# Shaping a minibinder to the strands of an Fe2OG dioxygenase domain

Target sequence: MGSMLLDGLGRSWHYDGSDFVATLMVQQADEGGDFDFAPFIRTRCGGGGGDAENFARVRELFDGAYAGRRTTRAEAGTVQLFNGCRSLHRVRTAFGPTARITAVLSYDSNPPCAQQLPSLEANVRNYGERVRDSAVWLRAQEERRRLCAGVESPPPFETEG

Starting binder sequence: MSEEIREAIEEVARAVEEVLRERGPKLIDPIVEIDIKEPAERLRRPIKRESRGRSLNEVEDFPDFKVEIIVDP

Predicted structure:
Amino acid sequence: MGSMLLDGLGRSWHYDGSDFVATLMVQQADEGGDFDFAPFIRTRCGGGGGDAENFARVRELFDGAYAGRRTTRAEAGTVQLFNGCRSLHRVRTAFGPTARITAVLSYDSNPPCAQQLPSLEANVRNYGERVRDSAVWLRAQEERRRLCAGVESPPPFETEG
Amino acid sequence: MSEEIREAIEEVARAVEEVLRERGPKLIDPIVEIDIKEPAERLRRPIKRESRGRSLNEVEDFPDFKVEIIVDP
Repeated sequence: MGSMLLDGLGRSWHYDGSDFVATLMVQQADEGGDFDFAPFIRTRCGGGGGDAENFARVRELFDGAYAGRRTTRAEAGTVQLFNGCRSLHRVRTAFGPTARITAVLSYDSNPPCAQQLPSLEANVRNYGERVRDSAVWLRAQEERRRLCAGVESPPPFETEG
Repeated sequence: MSEEIREAIEEVARAVEEVLRERGPKLIDPIVEIDIKEPAERLRRPIKRESRGRSLNEVEDFPDFKVEIIVDP
């Protein structure tokens, strides 16, 4: 299936698994390649169900009727930093002979609850050491879940409490 | 990933970390833009066209983040 608006069921829209992402526009496409996003449309990372997912507004977004949708088209040399785990987003199809090239830096920041645990675990929770191996990454994610069980922490980039 | 590309990515990361330090972990803006043209120029390359859809040229894990260079023909 093409990546254009033909995926009308919202399959091109996604959240990131990481906390936030920095995207450097290296080379713009000739046409298209716009960045659409709905800032902070869900109230926390990680999904789940219920009101946290804001499905009513997400449905509006998929139907093209969400007033909070924003669209940008970065110039080469621009880094765009945003919360990809709470802000639903997509890149529209790019066209023309010039390939769209981006460098995407995905930050697995410490979970907010771990910042309140200044122990040996807090020191180990730094993602910089663990992310080279999928098994190490998975163990770090499981450890984070275990340390954060029953504790709801605000996301690092919350706009309101 | 070549050393020159890695250095460019590290310059980007330093710029991002400065912004995060100033704005804290409570980034309240929907999006923040940082202009760093020089690293972008080092990353520009002739890229062979691919079939429709996204393609991924390079992926690397750094200590504090994962980098993906994405070509979208």

The target was an Fe2OG dioxygenase domain-containing protein from Emiliania huxleyi, possibly just one domain of it. The site consisted mostly of strands. The 73-residue binder paired its first strand and the following loop with target Gly77 to Leu81, and its third strand with target Arg100 to Ser106. Its first two helices lay over a largely nonpolar surface that included target Phe20, Leu24, Val26, Leu81, Leu105 and Tyr107.

Every structure and binding outcome here came from prediction, and nothing was measured. Each mutant was made from the running best, initially the starting binder, and compared with it. Substituted residues always belong to the binder.

## The third strand and the helices

The first mutant combined Asp29 to Glu with Asp72 to Glu, and predicted binding was unchanged. Loop position 29 only grazed target Phe40 with either side chain. On the third strand, Glu72 kept its backbone hydrogen bond to target Arg100 and added a salt bridge, while binder Ile36 lost contact with target Leu24. Neither substitution was kept.

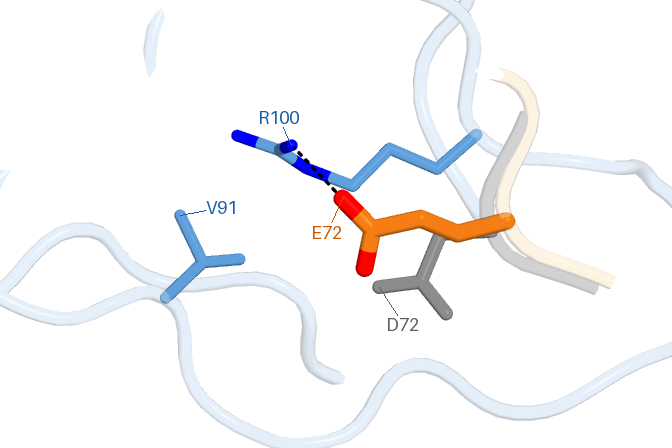
Asp72 to Glu near target Val91 and Arg100, with the old side chain gray, the new one orange and target residues blue. Each close-up shows one of several predicted models, with close polar atoms joined by dashes; only those that persist from model to model count as bonds in the text.

Ala13 to Trp with Pro63 to His also left predicted binding unchanged. In the first helix, Trp13 rested against target Leu105 and Tyr107, which alanine had hardly reached, while loop position 63 remained without a steady partner. Binder Val16 and Phe65 both lost contact with Tyr107, so the large ring may simply have replaced existing packing.

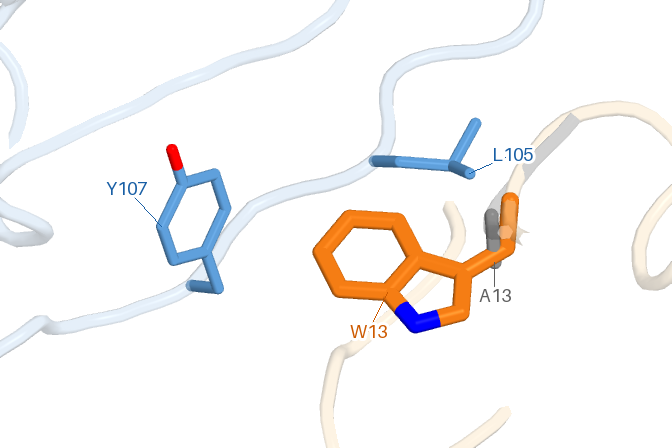
Ala13 to Trp beside target Leu105 and Tyr107.

Leu20 to Val and Ala40 to Phe, one in each of the first two helices, made no appreciable difference to predicted binding. Leu20 had covered target Phe20 and Leu81, whereas the shorter valine only skimmed Phe20. Position 40 exchanged target Leu24 for Val26, and binder Val12 picked up Leu24 and Val79. Nonpolar contact seemed to have been redistributed without net benefit.

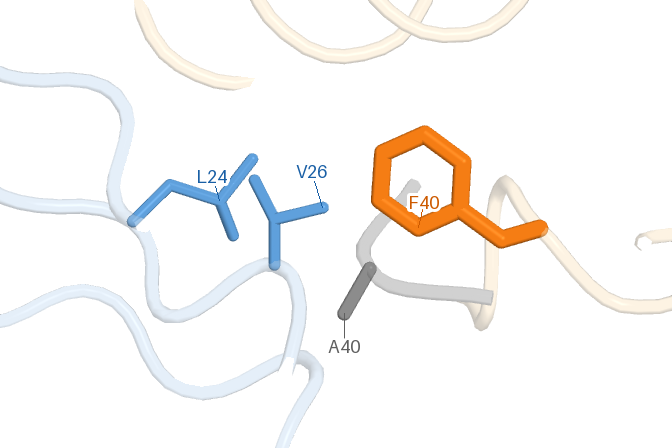
Ala40 to Phe near target Leu24 and Val26, with the old binder laid onto the new pose.

Predicted binding was reduced by Leu20 to Gly together with Phe65 to Gly. Gly20 lost target Phe20 and Leu81, and Gly65, on the third strand, gave up target Leu105 and Tyr107 for a faint contact with Ser106. Glycine offers no side chain to bury and loosens the backbone. Either effect could have outweighed the contacts gained elsewhere, including a salt bridge from binder Lys66 to target Glu143.

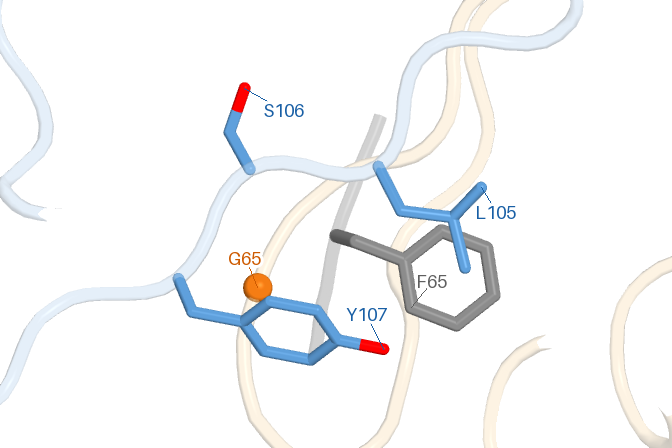
Phe65 to Gly beside target Leu105, Ser106 and Tyr107.

## The first helix and nearby loops

Pro25 to Trp with Ile31 to Leu greatly reduced predicted binding. Both lay in the loop after the first helix, where Pro25 had no steady target partner and Ile31 nestled against target Phe35, Phe37, Gln80 and Phe82. The mutant could not be placed reliably, so its contacts offered no explanation. Losing either proline's rigidity or isoleucine's shape might have been responsible.

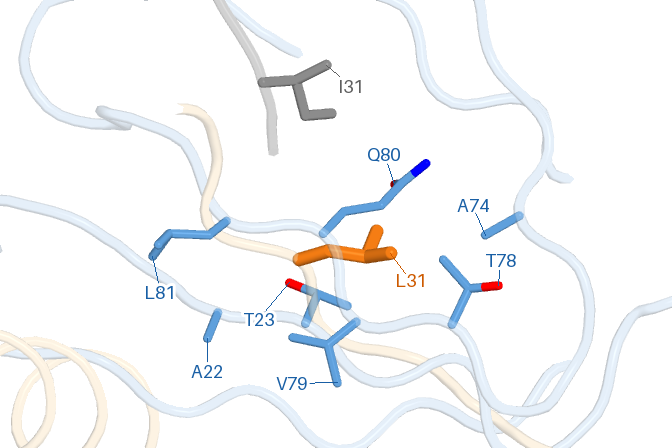
Ile31 to Leu, with the mutant laid onto the earlier pose, showing target Ala22, Thr23, Ala74 and Thr78 to Leu81.

A mutant carrying Val12 to Ile and Pro25 to Phe likewise showed a large reduction in predicted binding. The binder adopted a different pose, with position 12 moving from target Leu105 to Leu24 and Val79, and Phe25 meeting target Asp19, Phe20, Asp108 and Ser109. This mutant and the previous one both replaced Pro25 with an aromatic residue, suggesting that the proline helped shape the loop, although it was never changed alone.

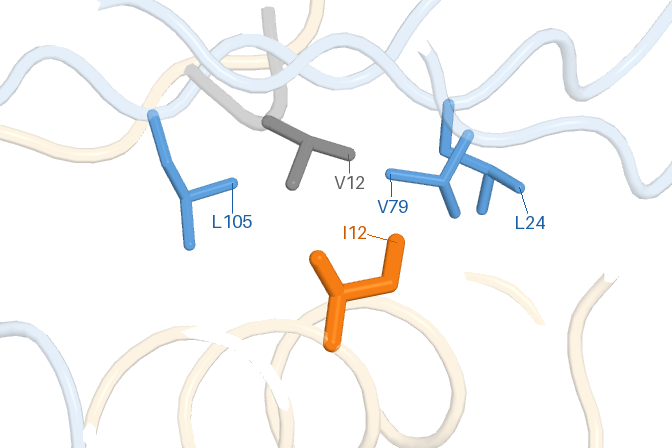
Val12 to Ile near target Leu24, Val79 and Leu105, with the old binder laid onto the new pose.

Val16 to Leu, alone in the first helix, reduced predicted binding. Leucine touched the same target residues as valine, namely Ala22, Leu81 and Tyr107, but binder Ile36 lost target Leu24. Its branch lies farther from the backbone and may have fitted this space less well.

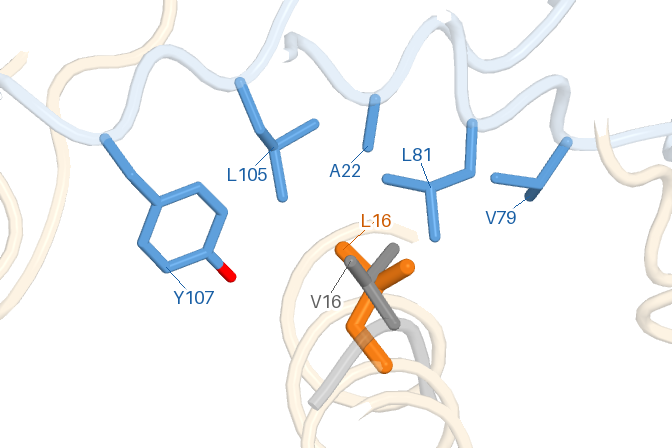
Val16 to Leu among target Ala22, Val79, Leu81, Leu105 and Tyr107.

With Val16 to Ile, predicted binding was unchanged. Isoleucine retained valine's partners and also reached target Val79, while binder Val32 gained contact with target Leu81. Since isoleucine and leucine are the same size, the position appeared sensitive to shape, preferring the branch at the beta carbon that valine and isoleucine share. Val16 stayed.

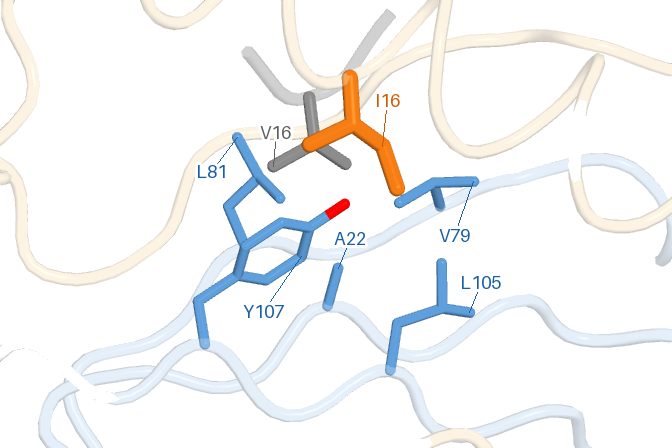
Val16 to Ile among target Ala22, Val79, Leu81, Leu105 and Tyr107.

Asp64 to Glu, in the loop before the third strand, left predicted binding unchanged. Aspartate had brushed target Tyr107, and glutamate brushed Ser106 as well. Lengthening this peripheral acid created no firm interaction.

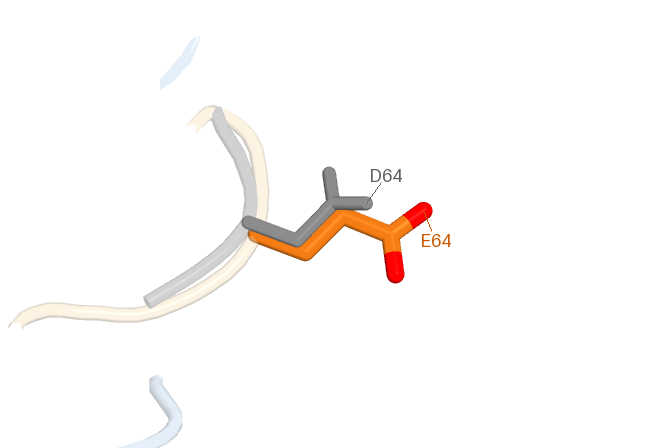
Asp64 to Glu, with the old binder laid onto the new pose and no target residue close enough to draw.

## The first strand and its flanks

Ile28 to Val with Ile36 to Gln improved predicted binding. Loop position 28 stayed only marginally in touch with target Phe40. Just past the first strand, Gln36 lost isoleucine's contact with target Leu24 but kept that with Val79 and the backbone hydrogen bond to Gly77. Binder Lys37 now also bonded to the Gly77 backbone. This extended pairing may explain the gain, though neither substitution was tested alone. The mutant became the running best, and both substitutions were carried forward.

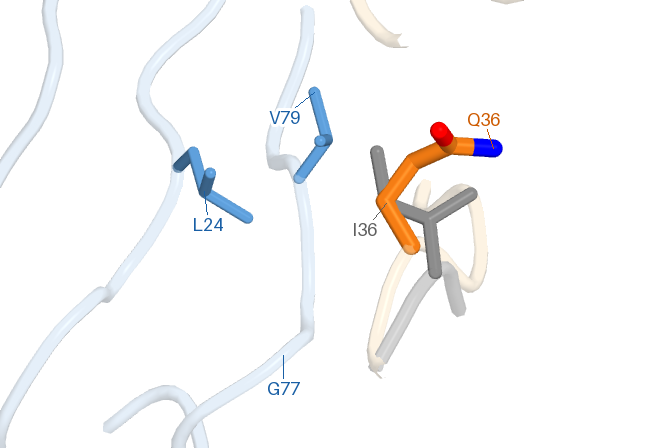
Ile36 to Gln beside target Leu24, Gly77 and Val79.

Val32 to Ile caused a large reduction in predicted binding. Val32 had joined the first strand to target Leu81 through a backbone hydrogen bond. In the mutant the pose shifted, leaving Ile32 only loosely near target Val131 and Asp133, and binder Ile70 lost target Val104. Isoleucine can make the same backbone bond, so its extra bulk was a plausible cause, although the contacts did not establish this.

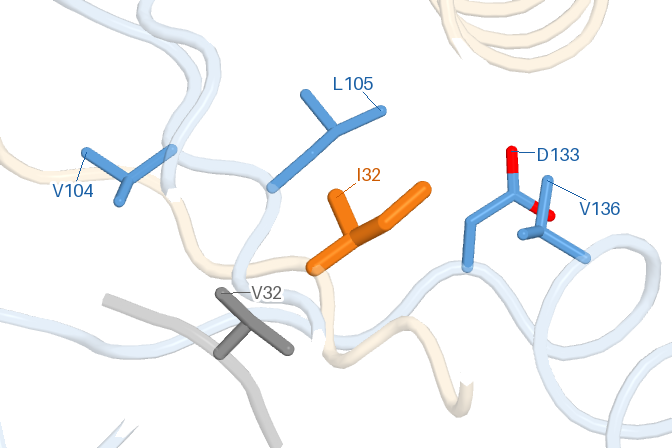
Val32 to Ile with target Val104, Leu105, Asp133 and Val136, the old binder laid onto the new pose.

Predicted binding was also greatly reduced by Ala40 to Glu with Glu68 to Gly. The pose changed, and position 40 lost target Leu24 without finding another partner. Position 68, in the third strand, switched its backbone pairing from target Val104 to Val79 and Leu81. A charge facing a nonpolar patch and a flexible glycine within a strand could each have disfavored the original arrangement.

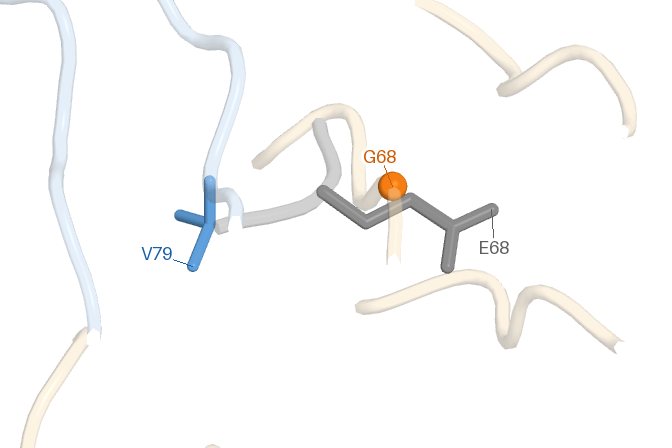
Glu68 to Gly near target Val79, with the old binder laid onto the new pose.

Leu27 to Ala combined with Glu33 to Pro reduced predicted binding. In the running best, loop residue Leu27 lay against target Phe20, Leu81 and Phe82, all of which alanine lost. In the first strand, Glu33 had contacted target Thr78 and hydrogen-bonded to Gln80, whereas proline merely grazed Thr78 and Val79. Proline also suits strands poorly, so both substitutions may have contributed.

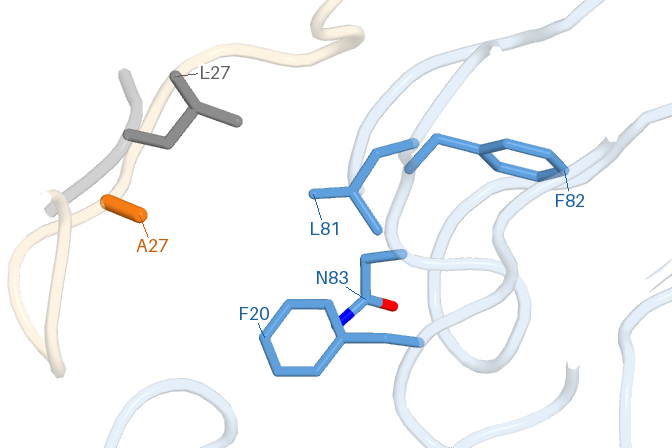
Leu27 to Ala beside target Phe20, Leu81, Phe82 and Asn83.

Pro30 to Trp on its own reduced predicted binding. This loop proline had sat against target Pro39 and Arg70. Despite its size, tryptophan made only glancing contact with these and Leu81, and binder Leu27 lost target Phe82. The compact ring probably held the loop in a better-fitting shape.

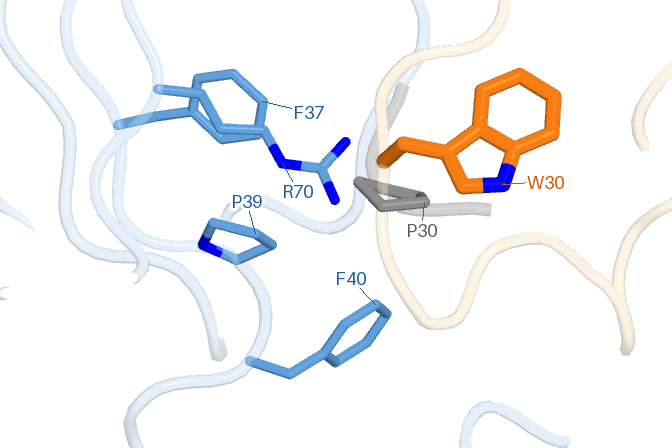
Pro30 to Trp near target Phe37, Pro39, Phe40 and Arg70.

After Glu33 to Asn, predicted binding was unchanged. Asparagine lay less closely against target Gln80 but preserved the hydrogen bond to it and the contact with Thr78. A negative charge therefore seemed unnecessary here. Glu33 was retained.

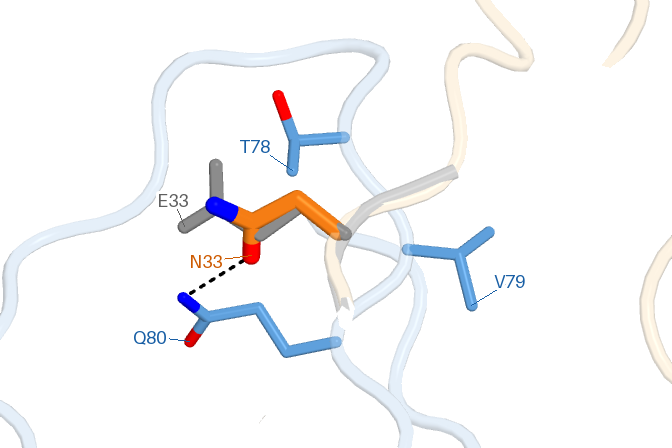
Glu33 to Asn beside target Thr78, Val79 and Gln80.

## The end of the third strand

Asp72 to Glu, this time alone, improved predicted binding and was kept. The backbone hydrogen bond to target Arg100 remained, and the longer acid added a salt bridge to that arginine. Binder Ile47 and Lys48 also met target Ile101, and Lys48 hydrogen-bonded to target Gln27, although binder Ile70 lost target Val104 and Glu33 lay less closely against target Gln80. The same salt bridge had brought no net gain in the first mutant, so its value may have depended on keeping Asp29 or on having Val28 and Gln36.

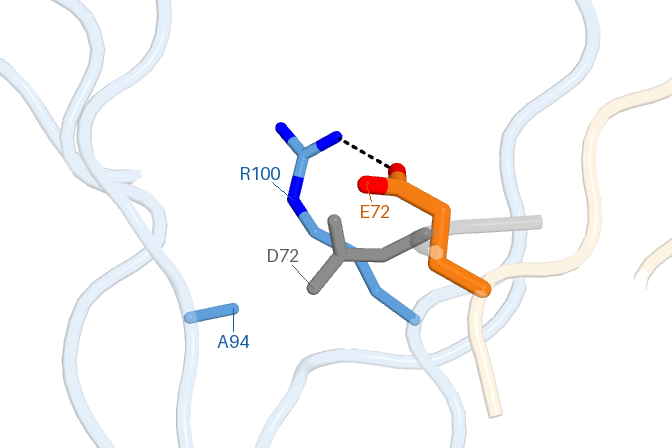
Asp72 to Glu near target Ala94 and Arg100.

## What the target asks of a binder

The best design carried Ile28 to Val, Ile36 to Gln and Asp72 to Glu. Its predicted binding was greatly improved over the start, and its interface was modelled with confidence.

Final binder sequence: MSEEIREAIEEVARAVEEVLRERGPKLVDPIVEIDQKEPAERLRRPIKRESRGRSLNEVEDFPDFKVEIIVEP

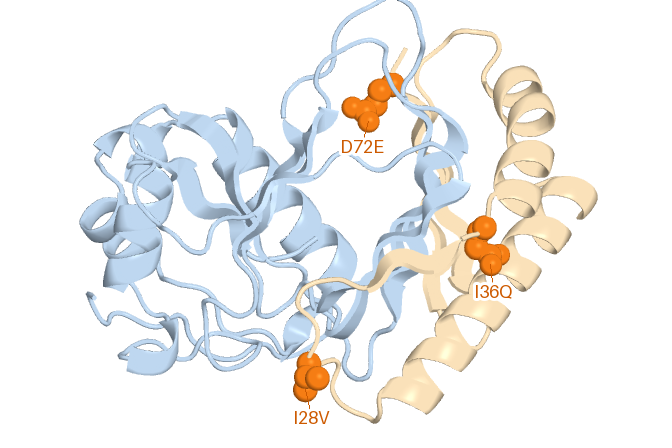
The final complex, with the target pale blue, the binder pale orange and side chains that differ from the start as orange spheres.

The predictions favored backbone pairing along both target strands, with binder positions 32, 34, 36 and 37 facing target Gly77 to Leu81, and positions 66, 68, 70 and 72 facing target Arg100 to Ser106. Around this pairing they favored nonpolar side chains, with valine or isoleucine at 16 and valine at 32. They also supported keeping Leu20 and Leu27 against target Phe20 and Leu81, Ile31 against target Phe35 and Phe37, and Phe65 against target Leu105 and Tyr107, though these were changed only in pairs.

Among polar contacts, the predictions favored a hydrogen-bonding side chain at 33 for target Gln80, and glutamate at 72 for target Arg100 in a binder carrying Val28 and Gln36. They disfavored leucine at 16, isoleucine at 32 and tryptophan at 30. Less certainly, they argued against aromatic replacements for Pro25, a charge at 40, and glycine or proline in the pairing strands.